# Fitting a minibinder to a methionine sulfoxide reductase

The target was a peptide-methionine (R)-S-oxide reductase from Bacteroidota: MKLKKLFFLLIAAICLQNFSACAQTKAEKPLTDLPPVIQNADEYNELEGTEANVILKKGTERPFTGAYHDFKGKGVFICKQCNLPLFRSKDKFNSGTGWPSFDDVIEGNVEELPDADGQRTEIVCSNCKGHLGHVFRGEGFTDKQTRHCANSASLDFVQQVSVKE

The starting design was a 76-residue minibinder: MKYEEDLKKFKGEFEDLTELLKKPKKSKVFLLQGPNGHKYVNIIEEDGPEATEIPNVKSEEEAVEKVKKYFPELFE

Computed backbone of the complex, before any changes:
């Protein structure tokens, strides 16, 4: 009876470890050479003109005017205000709308909120709560059926050095 | 910047709805169709830096309805 309890606990521990390992086996490539994420609002990066209007006042930049609507660099898009990593370049696609578009986010780093217009869904940086843009679903641009439509003014880009694959 | 210059970069079709909407307050409104057939609305601030997108419209009629529903303050 005591031996059977020990054997049962050992099997349960193995199952828990396997379940945990399966949940973690497909982590994306590590991000390197990123600026530190700024936790203290008193230390946030300074915002200018359009950046402040978009990030702090929830404005939207004019289409085709931002740095990233047709940008093809490989790396990571970070929050302009706090440096939190938000989007990977591999998830960027051309929507043809004049704003940068992403069909996925860096997990946990983009928060969805009801927009003040009561119709759309706002996206914000999860760390500083700075405005990023909106998310739209069901449009059929990619198999993920999701478009995070971001303002270039909310983003900075960090190139990730890689050997050409 | 003038709308014509911004629209030179657009590779689809567009229609100016501004007059049909009876001159929304200080705005120009465009119905656009991108290369994949997706239709959407851009609302462009005449004297400022702002723009707005309304996605997933199926027709001119729906575009008009959504502009009035989403941004009723343009018609005060």

Let's walk across the target's site. On one side lay a loop from Thr60 to Thr65. The middle offered the rings of Trp99 and Phe136, with Thr97 and Arg147 nearby. Beyond them came a polar loop carrying Asp117, Gln119 and Arg120, and the stretch from Arg137 to Phe141.

Every structure and outcome here was predicted by a model, and none was tested in the laboratory. Each mutant was made from the running best and compared with it.

## Phe136 and the Thr60 loop

We begin with P55H+F71Y. The binder's Pro55 rested against target Phe136, while its Phe71 grazed target Asp117 and Arg120. Predicted binding was weaker, so the starting design stayed. The mutant could not be placed reliably on the target. Histidine may have been a poor substitute for proline's compact, rigid ring, though either substitution could have been responsible.

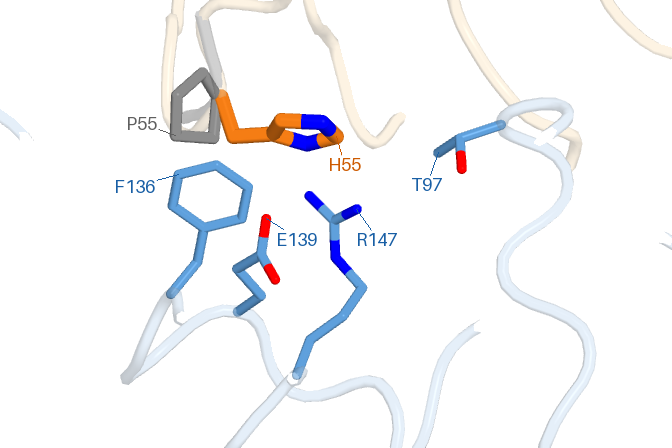
P55H, laid onto the earlier design's pose, with the old side chain gray, the new one orange, and target Thr97, Phe136, Glu139 and Arg147 blue. The close-ups each come from a single predicted structure, whose polar contacts are dashed; the text goes by what most predictions agree on, which may be fewer bonds.

Next came D6W+E50L. The binder's Asp6 skimmed target residues 62 to 65, and its Glu50 lay against target Gly59, hydrogen-bonding to Asn53 and the Thr60 backbone. This pair weakened predicted binding and was dropped. No dependable complex emerged, so crowding by tryptophan and the loss of glutamate's polar contacts remained only possibilities.

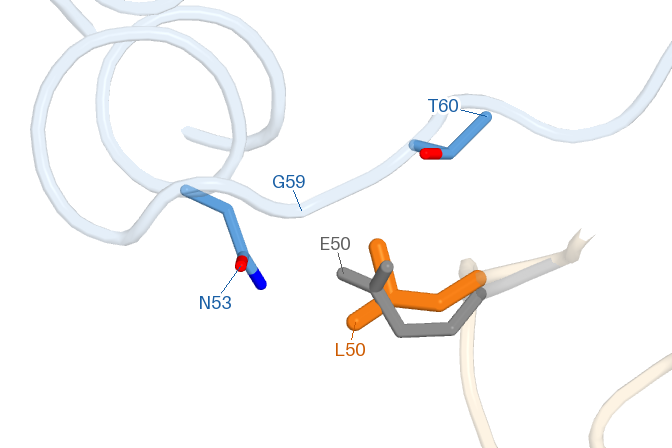
E50L beside target Asn53, Gly59 and Thr60.

E50G+K69P replaced the same glutamate, along with binder Lys69, a helix residue that brushed target Gln119. Predicted binding was stronger, and this became the running best. Gly50 only lightly touched target Thr60 and Arg62, and Pro69 still brushed Gln119. Elsewhere, binder Tyr70 shifted from Gln119 to lean on and hydrogen-bond with target Asp117, while binder Tyr40 lost its hydrogen bond to the target's Gly96 backbone. Glycine's flexibility perhaps let its loop settle, but proline could also have helped by repositioning Tyr70.

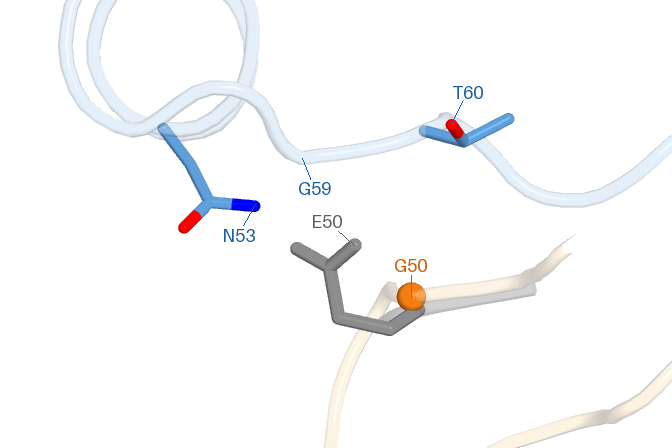
E50G with target Asn53, Gly59 and Thr60.

## Around Trp99 and Phe136

Now consider N42L+A51I. Binder Asn42 sat against target Trp99, and binder Ala51 made a backbone-to-backbone hydrogen bond with target Thr60. The prediction was for far weaker binding, and neither substitution was kept. There was no trustworthy structure to inspect, but branched side chains may have been too bulky where the chains approached so closely.

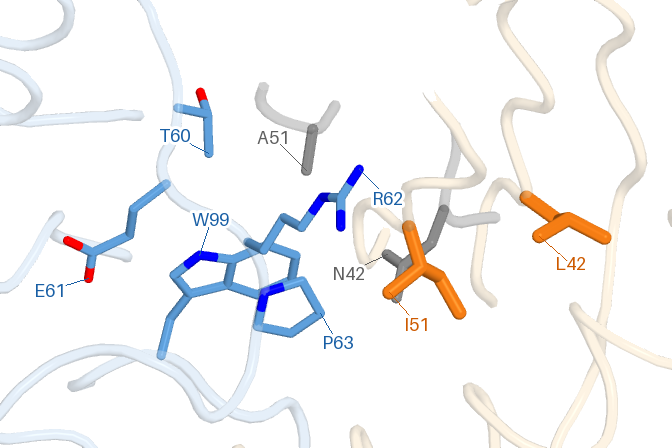
N42L+A51I, laid onto the earlier design's pose, with target Thr60 to Pro63 and Trp99.

P55L+K66E changed the binder's proline on target Phe136 and a helix lysine that only just reached target Gln119. Binding was predicted to be far weaker, leaving the running best unchanged. The mutant found no convincing position. Since leucine is also nonpolar, proline's shape may have mattered more than its greasiness, although the charge reversal at 66 clouded that reading.

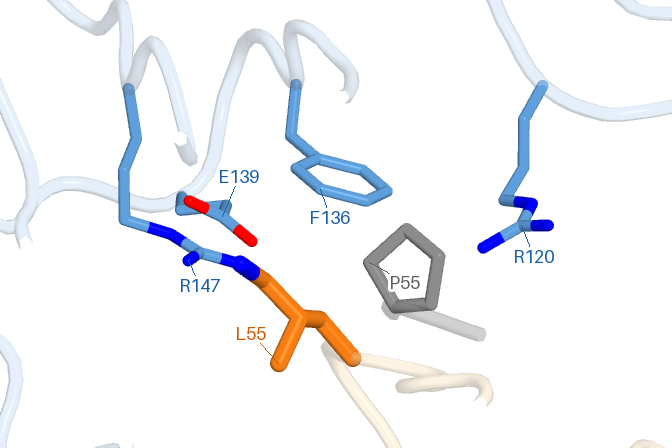
P55L among target Arg120, Phe136, Glu139 and Arg147.

In N42M+Y70Q, the binder gave up the asparagine on target Trp99 and the tyrosine bonded to target Asp117. Predicted binding came out weaker, and the mutant was set aside. Met42 reached both Pro63 and Trp99 of the target, while Gln70 rested on Gln119 instead of Asp117. Binder Asp6 gained a salt bridge to target Arg62, but binder Tyr3 left Pro63, and binder His38 lost its hydrogen bond to target Glu139. The new contacts apparently did not repay the losses.

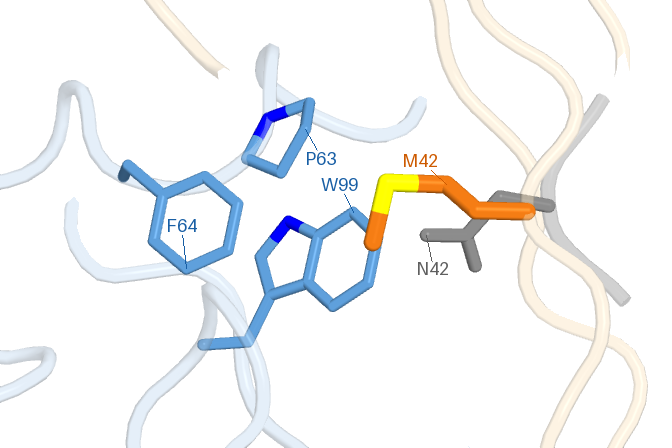
N42M with target Pro63, Phe64 and Trp99.

Y3W+P55R altered two binder rings: Tyr3, which lay on target Pro63, and Pro55, on target Phe136. The result was far weaker predicted binding, so the running best stood. No reliable arrangement was found. A long, charged arginine near target Arg120 and Arg147 might have been repelled, or the larger tryptophan might not have fitted.

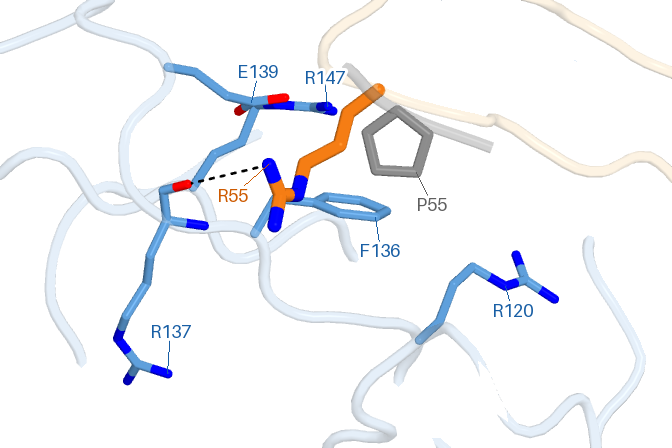
P55R with target Arg120, Phe136, Arg137, Glu139 and Arg147.

That brings us to G34T+E53L. Binder Gly34 had no lasting target contact. Binder Glu53 lay across target Trp99 and Phe136, formed a salt bridge with Arg147, and hydrogen-bonded through its backbone to Arg120. Predicted binding grew stronger, and both substitutions were carried forward.

Leu53 lost the salt bridge but kept the aromatic contacts and the backbone bond, while Thr34 grazed target Ser95 and Thr97. Binder Asp6 paired with target Arg62, and binder His38 switched its hydrogen bond to the backbone of target Glu139. Burying a carboxylate strips away its water, a cost that a salt bridge does not always recover. Leucine plausibly suited these rings better, though Thr34 may have contributed.

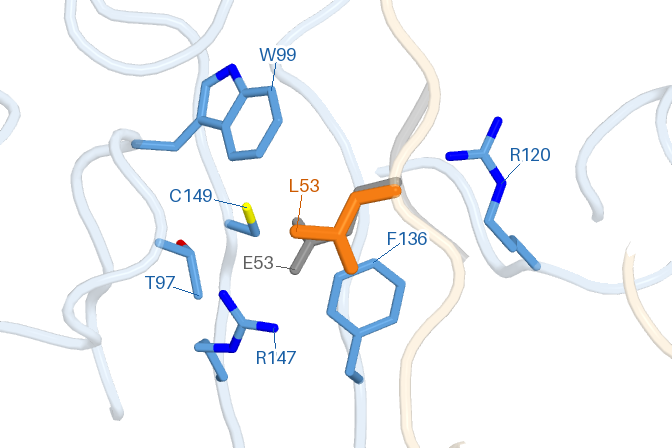
E53L among target Thr97, Trp99, Arg120, Phe136, Arg147 and Cys149.

## Arg62 and the Asp117 loop

With K2E+F14Y we move outward. Binder Lys2 hydrogen-bonded through its backbone to target Arg62, and binder Phe14 made no consistent contact. Predicted binding was essentially unchanged, and the running best was retained. Glu2 merely skimmed Arg62, and Tyr14 found no steady partner. An opposite charge near the arginine seemed to offer little at this edge.

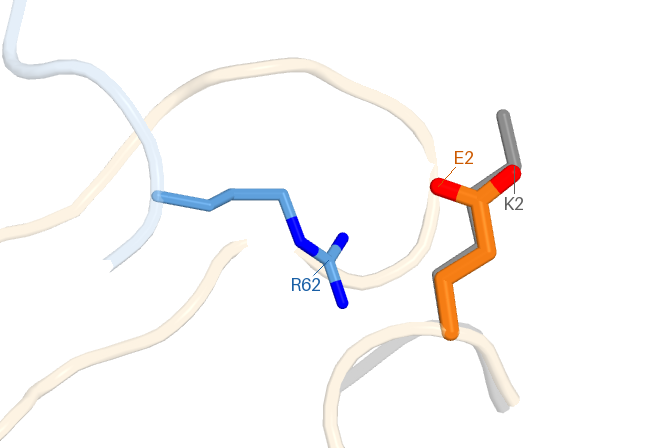
K2E near target Arg62.

Then came P69K+Y70M. Binder Pro69 brushed target Gln119, and binder Tyr70 leaned on and hydrogen-bonded to target Asp117. Stronger predicted binding made this the new running best. The restored Lys69 remained peripheral, but Met70 lay along target Asp117, Gln119 and Arg120. Binder Phe71 and Ala51 settled onto target Asp117 and Arg62, respectively, although binder Asp6 lost its salt bridge. Flexible methionine may have matched the carbon portions of those polar side chains better than rigid tyrosine or polar glutamine. Removing a helix proline could also have helped.

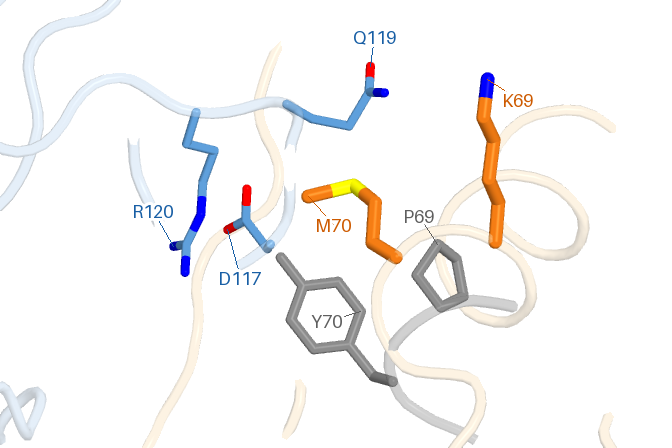
P69K+Y70M, with the old binder laid onto the new pose, beside target Asp117, Gln119 and Arg120.

## Along Thr60 to Phe64

A51T+N56Y involved two binder residues that held the target's backbone. Ala51 was bonded to Thr60 and rested on Arg62, and Asn56 was bonded to Arg137. Predicted binding was much weaker, and the pair was discarded. The complex could not be modelled with confidence. Threonine, like isoleucine before it, branches next to the backbone and may have crowded position 51, but losing asparagine's hydrogen bond was another candidate.

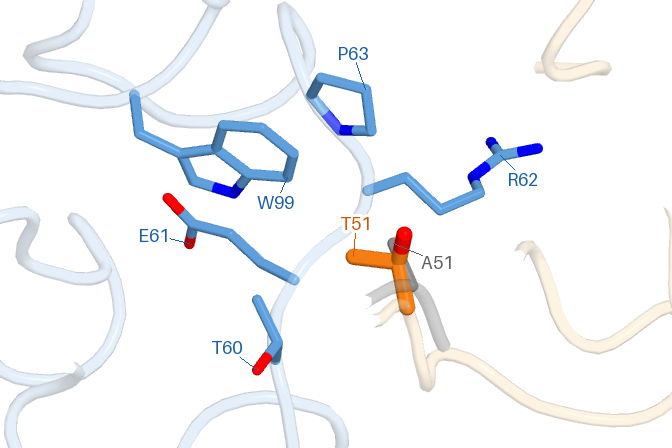
A51T with target Thr60 to Pro63 and Trp99.

In F10M+E45V, the outgoing binder residues were Phe10, against target Phe64, and Glu45, whose backbone hydrogen-bonded to target Arg62. This mutant was predicted to bind far more weakly and was not kept. Its placement was uncertain. It may have missed the ring-to-ring contact, the negative charge near the arginine, or both.

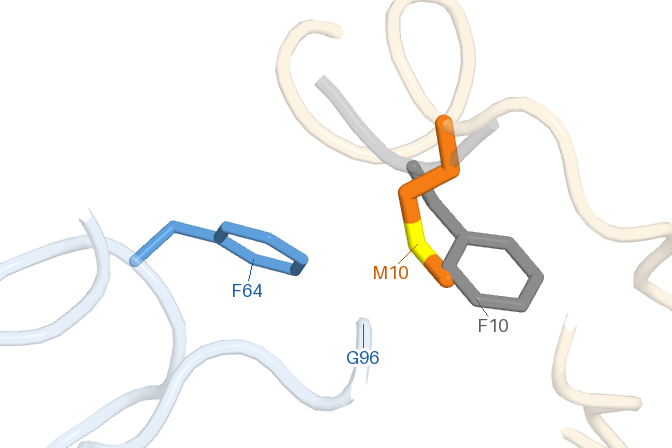
F10M beside target Phe64 and Gly96.

E46W+G50E changed one binder loop, where Glu46 grazed target Arg62 and Gly50 grazed both Thr60 and Arg62. Predicted binding became far weaker, so the running best held. Glu50 recovered its hydrogen bond to target Asn53, Trp46 found no stable contact, and binder Met70 and Phe71 both came away from target Asp117. A local hydrogen bond may have come at the price of poorer seating across the site, though tryptophan could have shared the blame.

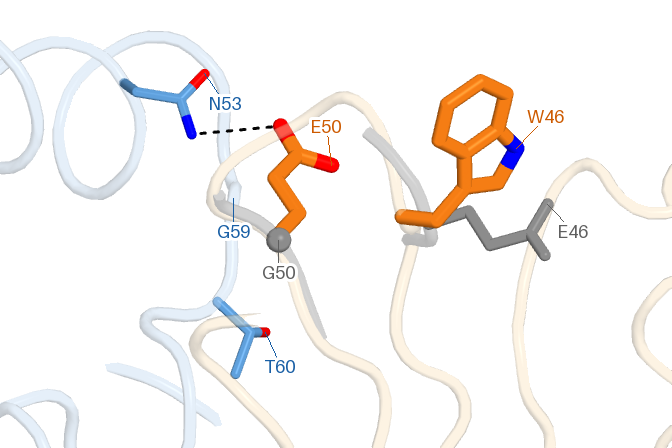
E46W+G50E with target Asn53, Gly59 and Thr60.

## Thr97 and the flanking loops

Y40R+E46R put arginines in place of binder Tyr40, which covered target Thr97, and binder Glu46, at the fringe of target Arg62. Far weaker binding was predicted, and the mutant went no further. No credible docking emerged. Losing tyrosine's flat surface or bringing positive charge toward Arg62 could have accounted for that.

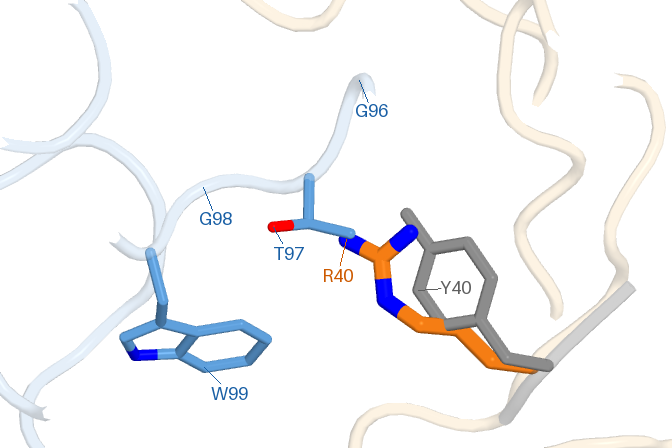
Y40R with target Gly96, Thr97, Gly98 and Trp99.

E46D+F71I shortened that same glutamate and replaced binder Phe71, which lay against target Asp117. Predicted binding was far weaker, and the running best remained. Neither new residue held a steady target contact, and binder Ala51 slipped off target Arg62, though binder Asp6 regained its salt bridge there. Isoleucine probably lacked the ring's reach. Notice, however, that every replacement of Glu46 accompanied a large predicted loss, so it may have had a role that its slight contact did not explain.

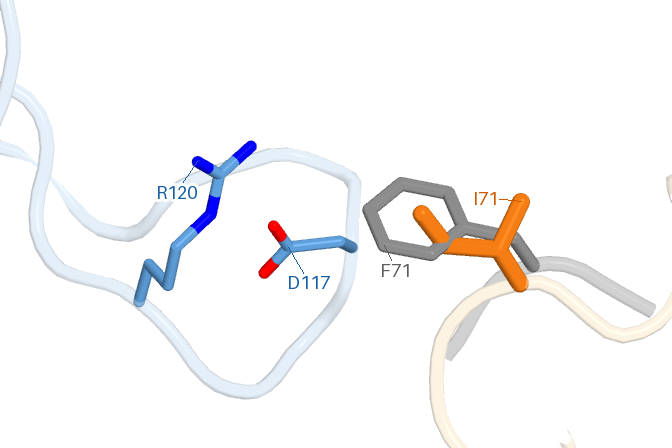
F71I beside target Asp117 and Arg120.

## The whole interface

The best design carried G34T+E50G+E53L+Y70M and was predicted to bind far more strongly than the start: MKYEEDLKKFKGEFEDLTELLKKPKKSKVFLLQTPNGHKYVNIIEEDGPGATLIPNVKSEEEAVEKVKKMFPELFE

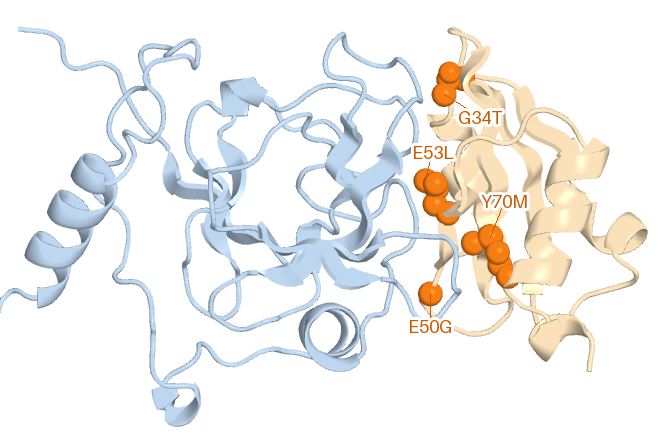
The final complex, with the target pale blue, the binder pale orange, and side chains that differ from the start as orange spheres.

So what did this target want? Because substitutions came in pairs, each preference was an inference. At the center, the predictions favored nonpolar binder side chains: leucine at 53 across target Trp99 and Phe136, and compact proline at 55. They favored flexible methionine at 70 and phenylalanine at 71 along the target's Asp117 loop, and small residues, glycine at 50 and alanine at 51, beside its Thr60 backbone.

They also favored keeping the binder's aromatic Phe10 and Tyr40 on target Phe64 and Thr97, its polar Asn42 and Asn56 at target Trp99 and Arg137, and its acidic Glu46 near target Arg62. They argued against adding bulk at 42 or 51, replacing Pro55, or giving up those aromatic rings. Overall, the predictions seemed to reward a close fit across the site more than any single salt bridge or hydrogen bond.